Nanobody replacements against an alphaproteobacterial DNA-binding protein

One arginine stands out on the target, a DNA-binding protein from Alphaproteobacteria. In the starting complex it lies in a helix, where a leucine, a glutamate and another arginine from the nanobody's CDR3 all meet it. Every structure and binding effect described here is a computational prediction, with no experimental measurement behind it.

Target sequence: MTRSEKAKQVRARLRAAGVQIKEVALELGVESSLVYGVLSGRLKGARGDSRRVAVRLGLVEERPLAERMSEALGRA

Starting nanobody: QVQLQESGGGLEQAGDSLRLSCAASGLTFGLDGMGWFRQAPGKEREFVAYINLNSGTTYYTNSVKGRFTISRDNAKNTVYLQMNSLKPEDTAVYYCARGRGILEFLNQTGELYWGQGTQVTVSS

This is the structural model for those sequences.
């Protein structure tokens, strides 16, 4: 399933449950414009808040836990 | 980590009411969303109702709006689903679920914890 198809599904599920984009933004602690940008594909979600949003929306997969833990520990 | 126990299912007649309960135990930190899904025979599991345990914000699927009400008792770590004006179409196994928030309930790839389900049967 393409990212664009996933985004359409997310929008449809939000509408069916009566969930507004501004409410998603409030839950995620970001501006509504960031959520719109991620859903439209204008923001790729490569890092930072846009990645966090893209992962929470199910548009991109979270990296495996072991890989995230290795990076977080930062050991040389 | 978190365990969910549903109760209150049963056999009802159309037009009657039924209340389901879901008690949570275990480690629930960061899991502010609770709610219900249902699965009728031969159908996929579908979202029914959601409540945020901190804000009290609720969401419902369209087919149950006005008939079902989700509520919480945070002191008992329990949510309830009050099901009024039951229809035969409401017949399903009802599953309690818990997760971080509404996005995990709606995006099917989110992590949810599940109860074992309780049967609700509505006859005409």
């Amino acid at each position: 399933m393409t990212r664009s198809e996933k985004a359409k599904q997310v929008r449809a599920r939000l509408r069916a449950a009566g969930v507004q984009i501004k409410e998603v933004a409030l839950e995620l602690g970001v501006e509504s414009s960031l959520v719109y940008g991620v859903l439209s594909g204008r923001l790729k979600g490569a890092r930072g808040d846009s990645r966090r949003v893209a992962v929470r929306l199910g548009l991109v997969e979270e990296r495996p836990l072991a890989e995230r833990m290795s990076e977080a520990l930062g050991r040389a | 980590q978190v365990q969910l126990q549903e109760s209150g299912g049963g056999l009802e007649q159309a037009g009657d009411s039924l209340r389901l309960s879901c008690a949570a135990s275990g480690l629930t930190f960061g899991l502010d969303g609770m709610g219900w899904f249902r699965q009728a025979p031969g159908k996929e599991r579908e979202f029914v109702a959601y409540i945020n345990l901190n804000s009290g914000t609720t969401y419902y699927t369209n087919s149950v709006k006005g008939r079902f009400t989700i509520s919480r008792d945070n002191a008992k770590n329990t949510v309830y689903l009050q099901m009024n004006s039951l229809k035969p179409e409401d017949t399903a196994v009802y599953y309690c679920a818990r997760g971080r928030g509404i996005l995990e309930f709606l995006n099917q790839t989110g992590e949810l914890y599940w109860g074992q389900g309780t049967q609700v049967t509505v006859s005409s």

Numbering runs sequentially along each chain, without an antibody scheme. The target arginine is R56, and its binder neighbors are L103, E104 and R100. Binder L103 also rests on target V24, L28 and L57, while L106 covers target R13, L14 and A17. Outside CDR3, binder Y59 hydrogen-bonds to target E23 and F47 touches target A17. Each mutant is built on, and compared with, the best design so far, called the working design.

The first mutant, I102L, ranks lower. In CDR3, isoleucine only grazes target V19 and E27, whereas leucine packs on V19 and makes a backbone hydrogen bond to E27. Binder Y59 loses touch with target G18, but the contacts do not clearly explain the drop.

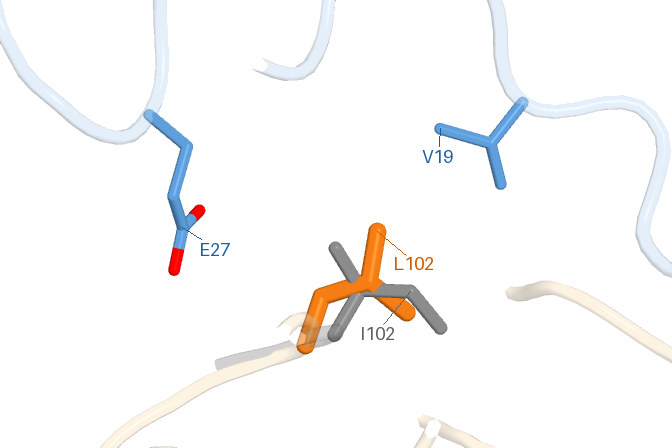
I102L beside target V19 and E27, with the old side chain gray, the new one orange and target residues blue. Each close-up shows one of several predicted models, with close polar atoms joined by dashes; the description keeps to bonds found in a majority of the models.

With L106Q, the design ranks far lower. This CDR3 leucine lies against target R13, L14 and A17, and with glutamine the complex has no reliable modelled arrangement. A polar amide is probably a poor cover for this largely nonpolar patch.

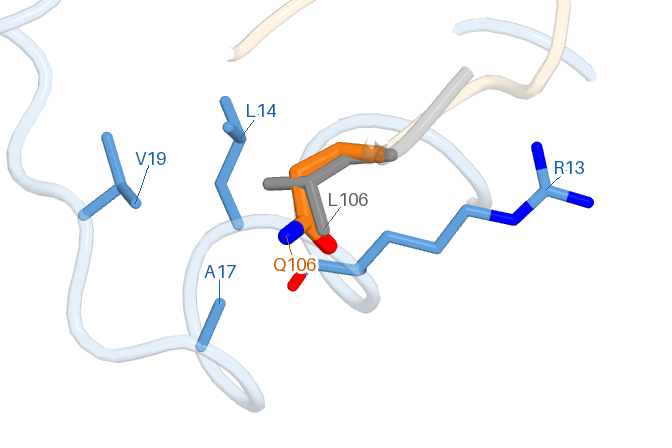
L106Q with target R13, L14, A17 and V19.

Y59A ranks higher and becomes the working design. The CDR2 tyrosine lies across target G18, V19 and E23, hydrogen-bonding to the last; alanine merely brushes A17 and V19. Elsewhere, binder Y50 and N52 gain hydrogen bonds to target E27, and I102 settles onto V19. Removing the ring may let the nanobody seat itself better.

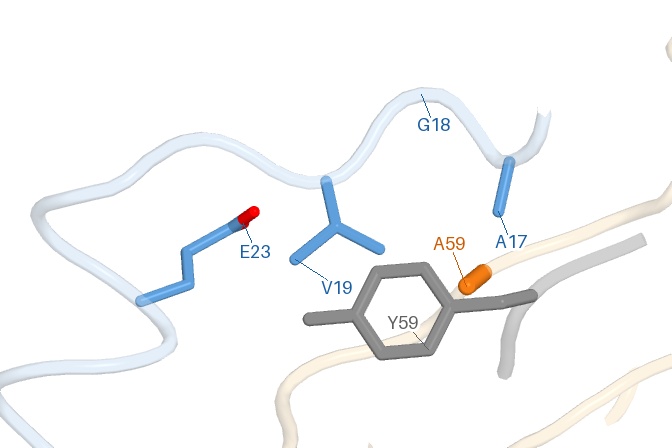
Y59A with target A17, G18, V19 and E23.

Next, I102R ranks far lower. Isoleucine now packs on target V19 and E27, with a backbone hydrogen bond to E27. Arginine trades these for a salt bridge to E27, while binder Y50 and N52 lose their bonds to that glutamate and L103 leaves target L57. The charge pair, even with new bonds from binder N62 to the target backbone, apparently cannot repay those losses.

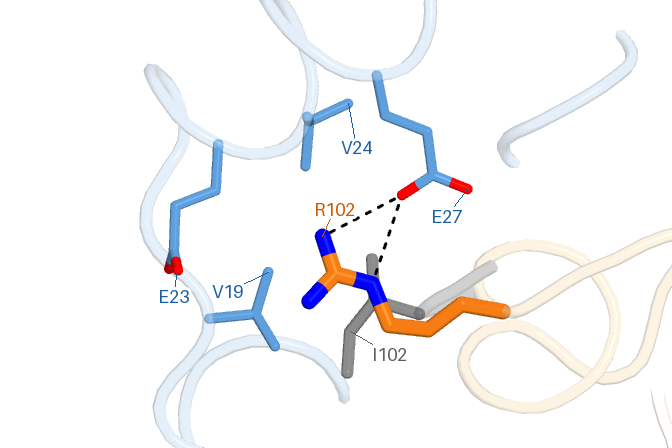
I102R with target V19, E23, V24 and E27.

The mutant T57N/R100Y/I102K also ranks far lower. Beforehand, binder T57 in CDR2 skims target E23, R100 leans on R56, and I102 rests on V19 and E27. Afterward, no dependable binding geometry emerges. Lysine at 102 echoes the arginine result, but the three replacements cannot be separated.

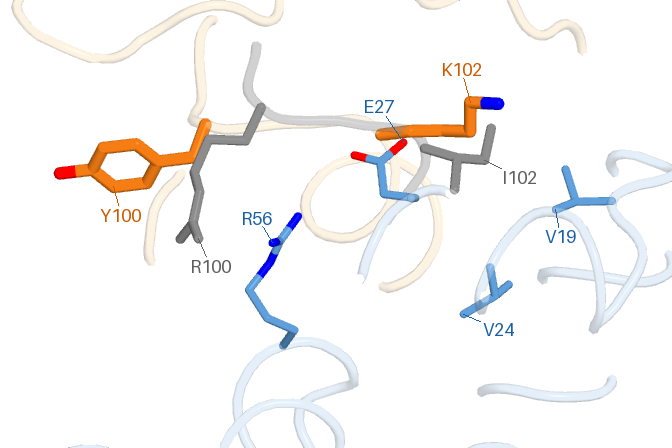
I102K and R100Y with target V19, V24, E27 and R56.

T57E puts the design far lower in the ranking. It turns a threonine at the edge of target E23 into a negative charge near both E23 and E27, and binder L106 shifts from target R13 and A17 to V19. Repulsion from the acidic pair is the likely cause.

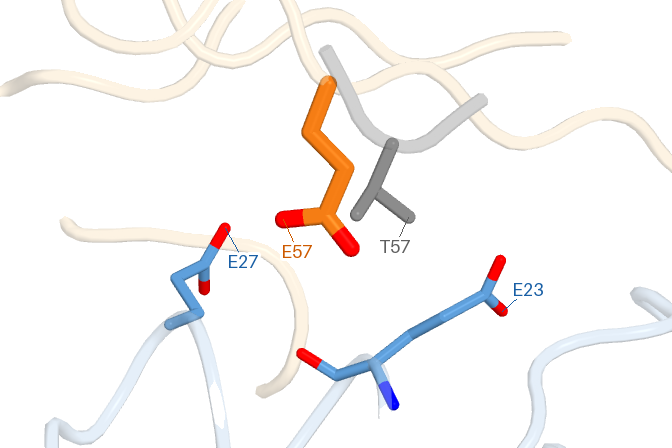
T57E with target E23 and E27.

The CDR2 replacement Y50F ranks lower. Tyrosine both packs against target E27 and hydrogen-bonds to it, while phenylalanine hardly reaches it. The two differ only by a hydroxyl, which suggests that this donor holds the ring against the carboxylate.

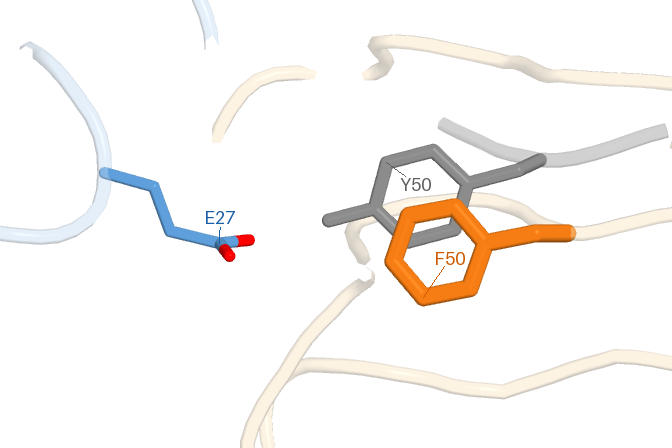
Y50F with target E27.

N107V ranks higher and is carried forward. In CDR3, asparagine makes only glancing contact with target R13, whereas valine packs on V10. Binder Q108 gains hydrogen bonds to the backbone of target V55 and R56, although L106 loses its packing on R13. A small hydrophobic side chain seems to suit V10 and may help position the loop.

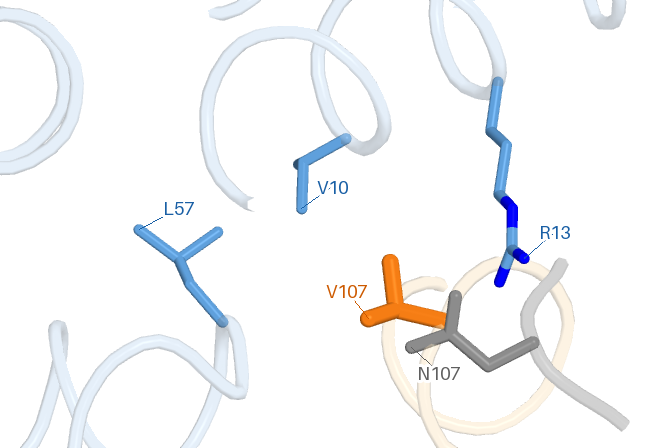
N107V with target V10, R13 and L57.

Together, N52K/L103V/V107I rank far lower. Lysine swaps the hydrogen bond to target E27 for a salt bridge and packing. Isoleucine keeps target V10 and adds L57 and a backbone bond to R13, while the shorter valine at 103 no longer reaches V24. That gap could matter, but no replacement is tested alone.

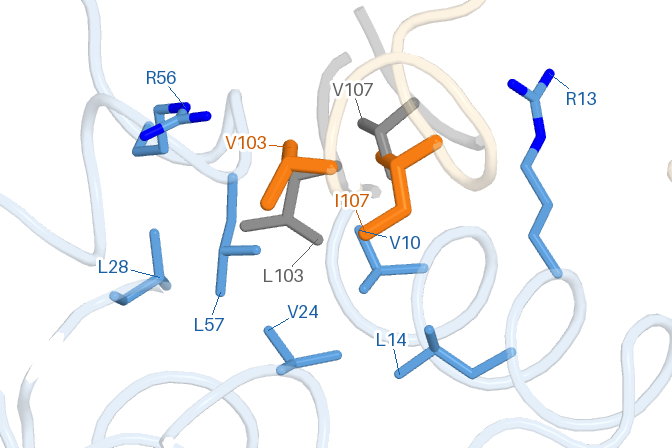
L103V and V107I with target V10, R13, L14, V24, L28, R56 and L57.

N52D/Q108S/T109P likewise ranks far lower. Aspartate cannot donate the hydrogen bond that N52 makes to target E27, and binder Y50 and I102 loosen their hold on E27 too. Serine loses the bonds from Q108 to the target backbone at V55 and R56. Position 109 stays off the target, though proline could constrain the loop. Any of these may contribute.

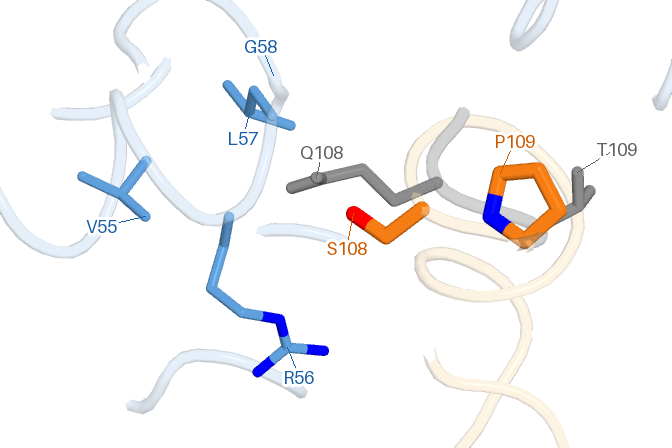
Q108S and T109P with target V55, R56, L57 and G58.

For N52Y/R100Q/G101Y, the rank is again far lower. The original residues bond to target E27, pack on R56 and lightly touch both, respectively; the mutant cannot be placed on the target with confidence. Two new rings may crowd the site, but the individual effects are unknown.

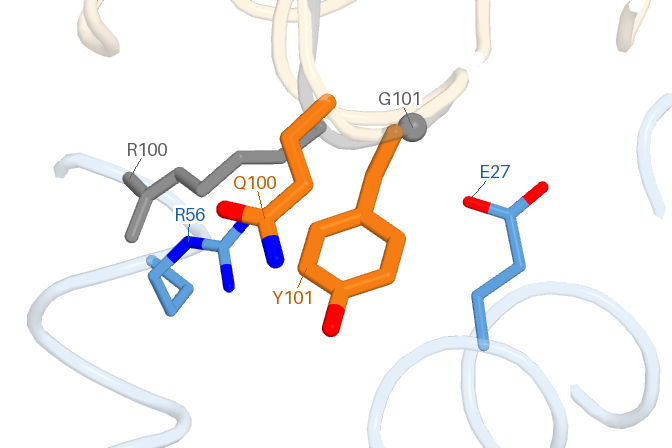
G101Y and R100Q with target E27 and R56.

G110S leaves the rank essentially unchanged and is not kept. Neither glycine nor serine at this CDR3 position makes lasting contact with the target.

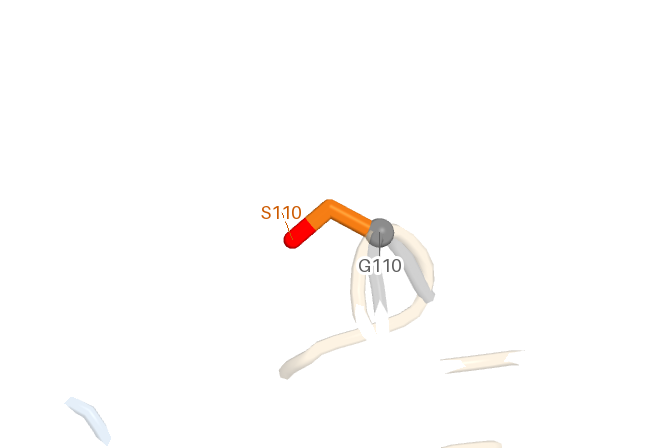
G110S, with no target residue close enough to draw.

D32N ranks about level, so the working design stays. This CDR1 position has no steady target contact either way, and removing its charge appears to matter little.

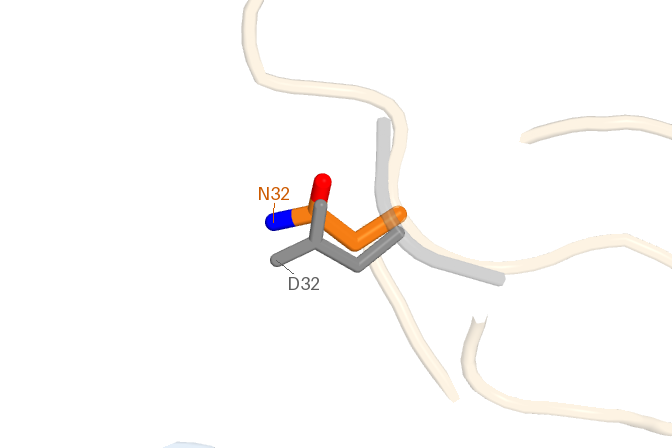
D32N, with no target residue near enough to show.

The combination D32N/E104D/Q108L ranks higher and becomes the working design. Position 32 still makes no steady contact. The shorter aspartate at 104 gives up the salt bridge to target R56, and leucine at 108 exchanges bonds to the backbone of V55 and R56 for packing on R56. Arginine's aliphatic stem can accommodate such a nonpolar partner. Since D32N alone makes little difference, the gain probably comes from the CDR3 pair, whose shares are unresolved.

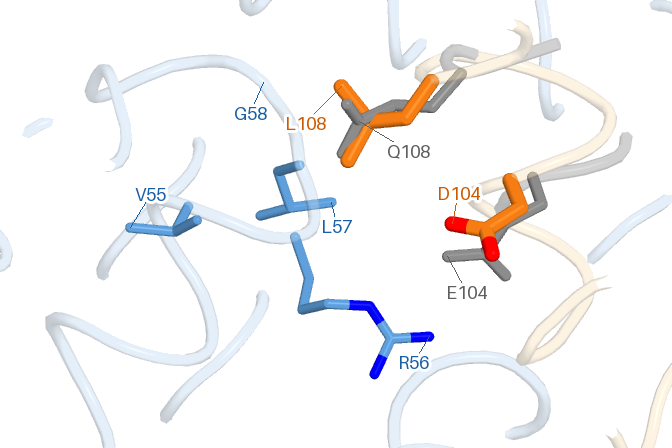
Q108L and E104D with target V55, R56, L57 and G58.

N54R makes no appreciable difference to the rank and is set aside. Neither side chain at this CDR2 position engages the target, so the added charge finds no steady partner.

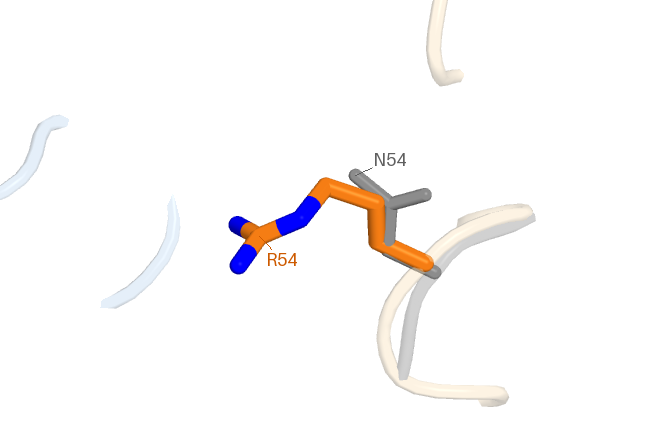
N54R, with no target residue within drawing range.

With L103Y/D104N/L108S, the design ranks far lower. Tyrosine keeps target L28 and R56 and picks up E27, but loses V24 and L57. Asparagine drops the faint contact with R56, and serine replaces packing on R56 with a bond to its backbone. Lost hydrophobic contact is a plausible cause, though it cannot be pinned on one replacement.

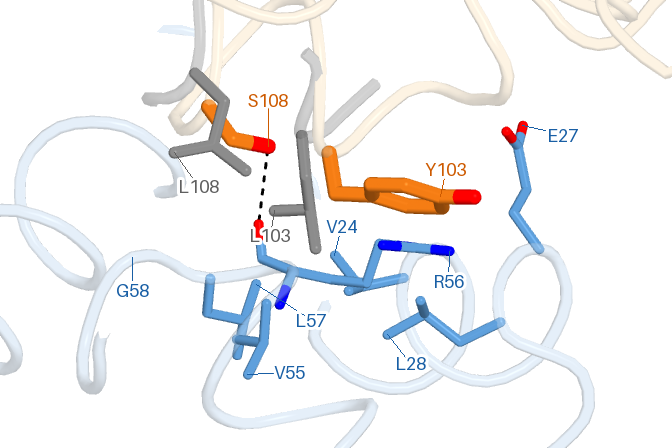
L103Y and L108S with target V24, E27, L28, V55, R56, L57 and G58.

V107E ranks far lower. The packing of valine on target V10 gives way to a backbone hydrogen bond to R13. Binder L108 moves from target R56 to V10, L106 leaves A17, and D104 forms a salt bridge with R56. A carboxylate beside the nonpolar V10 appears to unsettle the loop despite the new polar contacts.

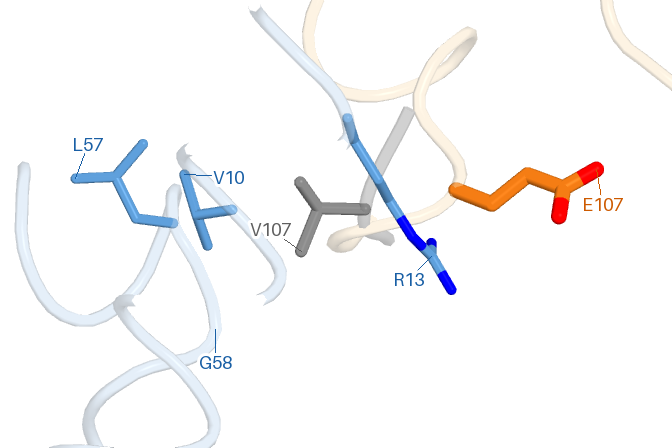
V107E with target V10, R13, L57 and G58.

The best design overall carries D32N/Y59A/E104D/N107V/Q108L. It ranks far higher than the start, and its interface is predicted with confidence.

Final nanobody: QVQLQESGGGLEQAGDSLRLSCAASGLTFGLNGMGWFRQAPGKEREFVAYINLNSGTTAYTNSVKGRFTISRDNAKNTVYLQMNSLKPEDTAVYYCARGRGILDFLVLTGELYWGQGTQVTVSS

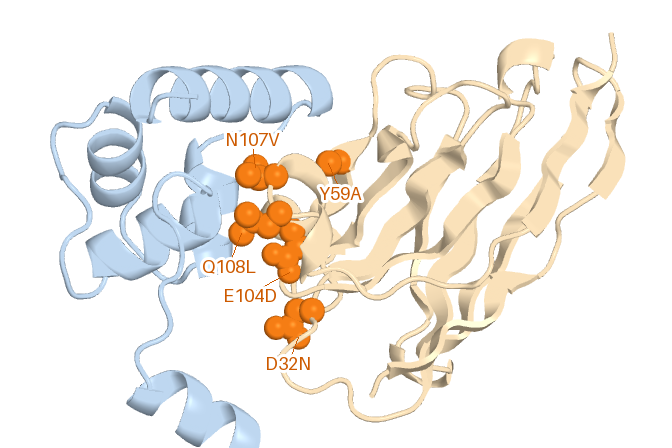
The final complex, with the target pale blue, the binder pale orange and side chains that differ from the start as orange spheres.

For this target, the predictions favor a hydrophobic CDR3 laid against its helices. Binder I102 packs on target V19 and E27, L103 on V24, L28, R56 and L57, and L106 on R13, L14 and A17. Valine at 107 covers target V10, and leucine at 108 rests on R56, although its benefit is seen only in combination. Binder R100 also stays against R56 despite the like charge, but is never replaced alone.

In CDR2, the predictions favor neutral hydrogen-bond donors for target E27, supplied by binder Y50 and N52, and a small side chain at 59. They disfavor removing the Y50 hydroxyl, placing an acid at 57 near target E23 and E27, and putting glutamine at 106, glutamate at 107, or leucine or arginine at 102. A new salt bridge does not rescue any mutant here that gives up hydrophobic packing, and the single replacements at 32, 54 and 110 have little predicted effect.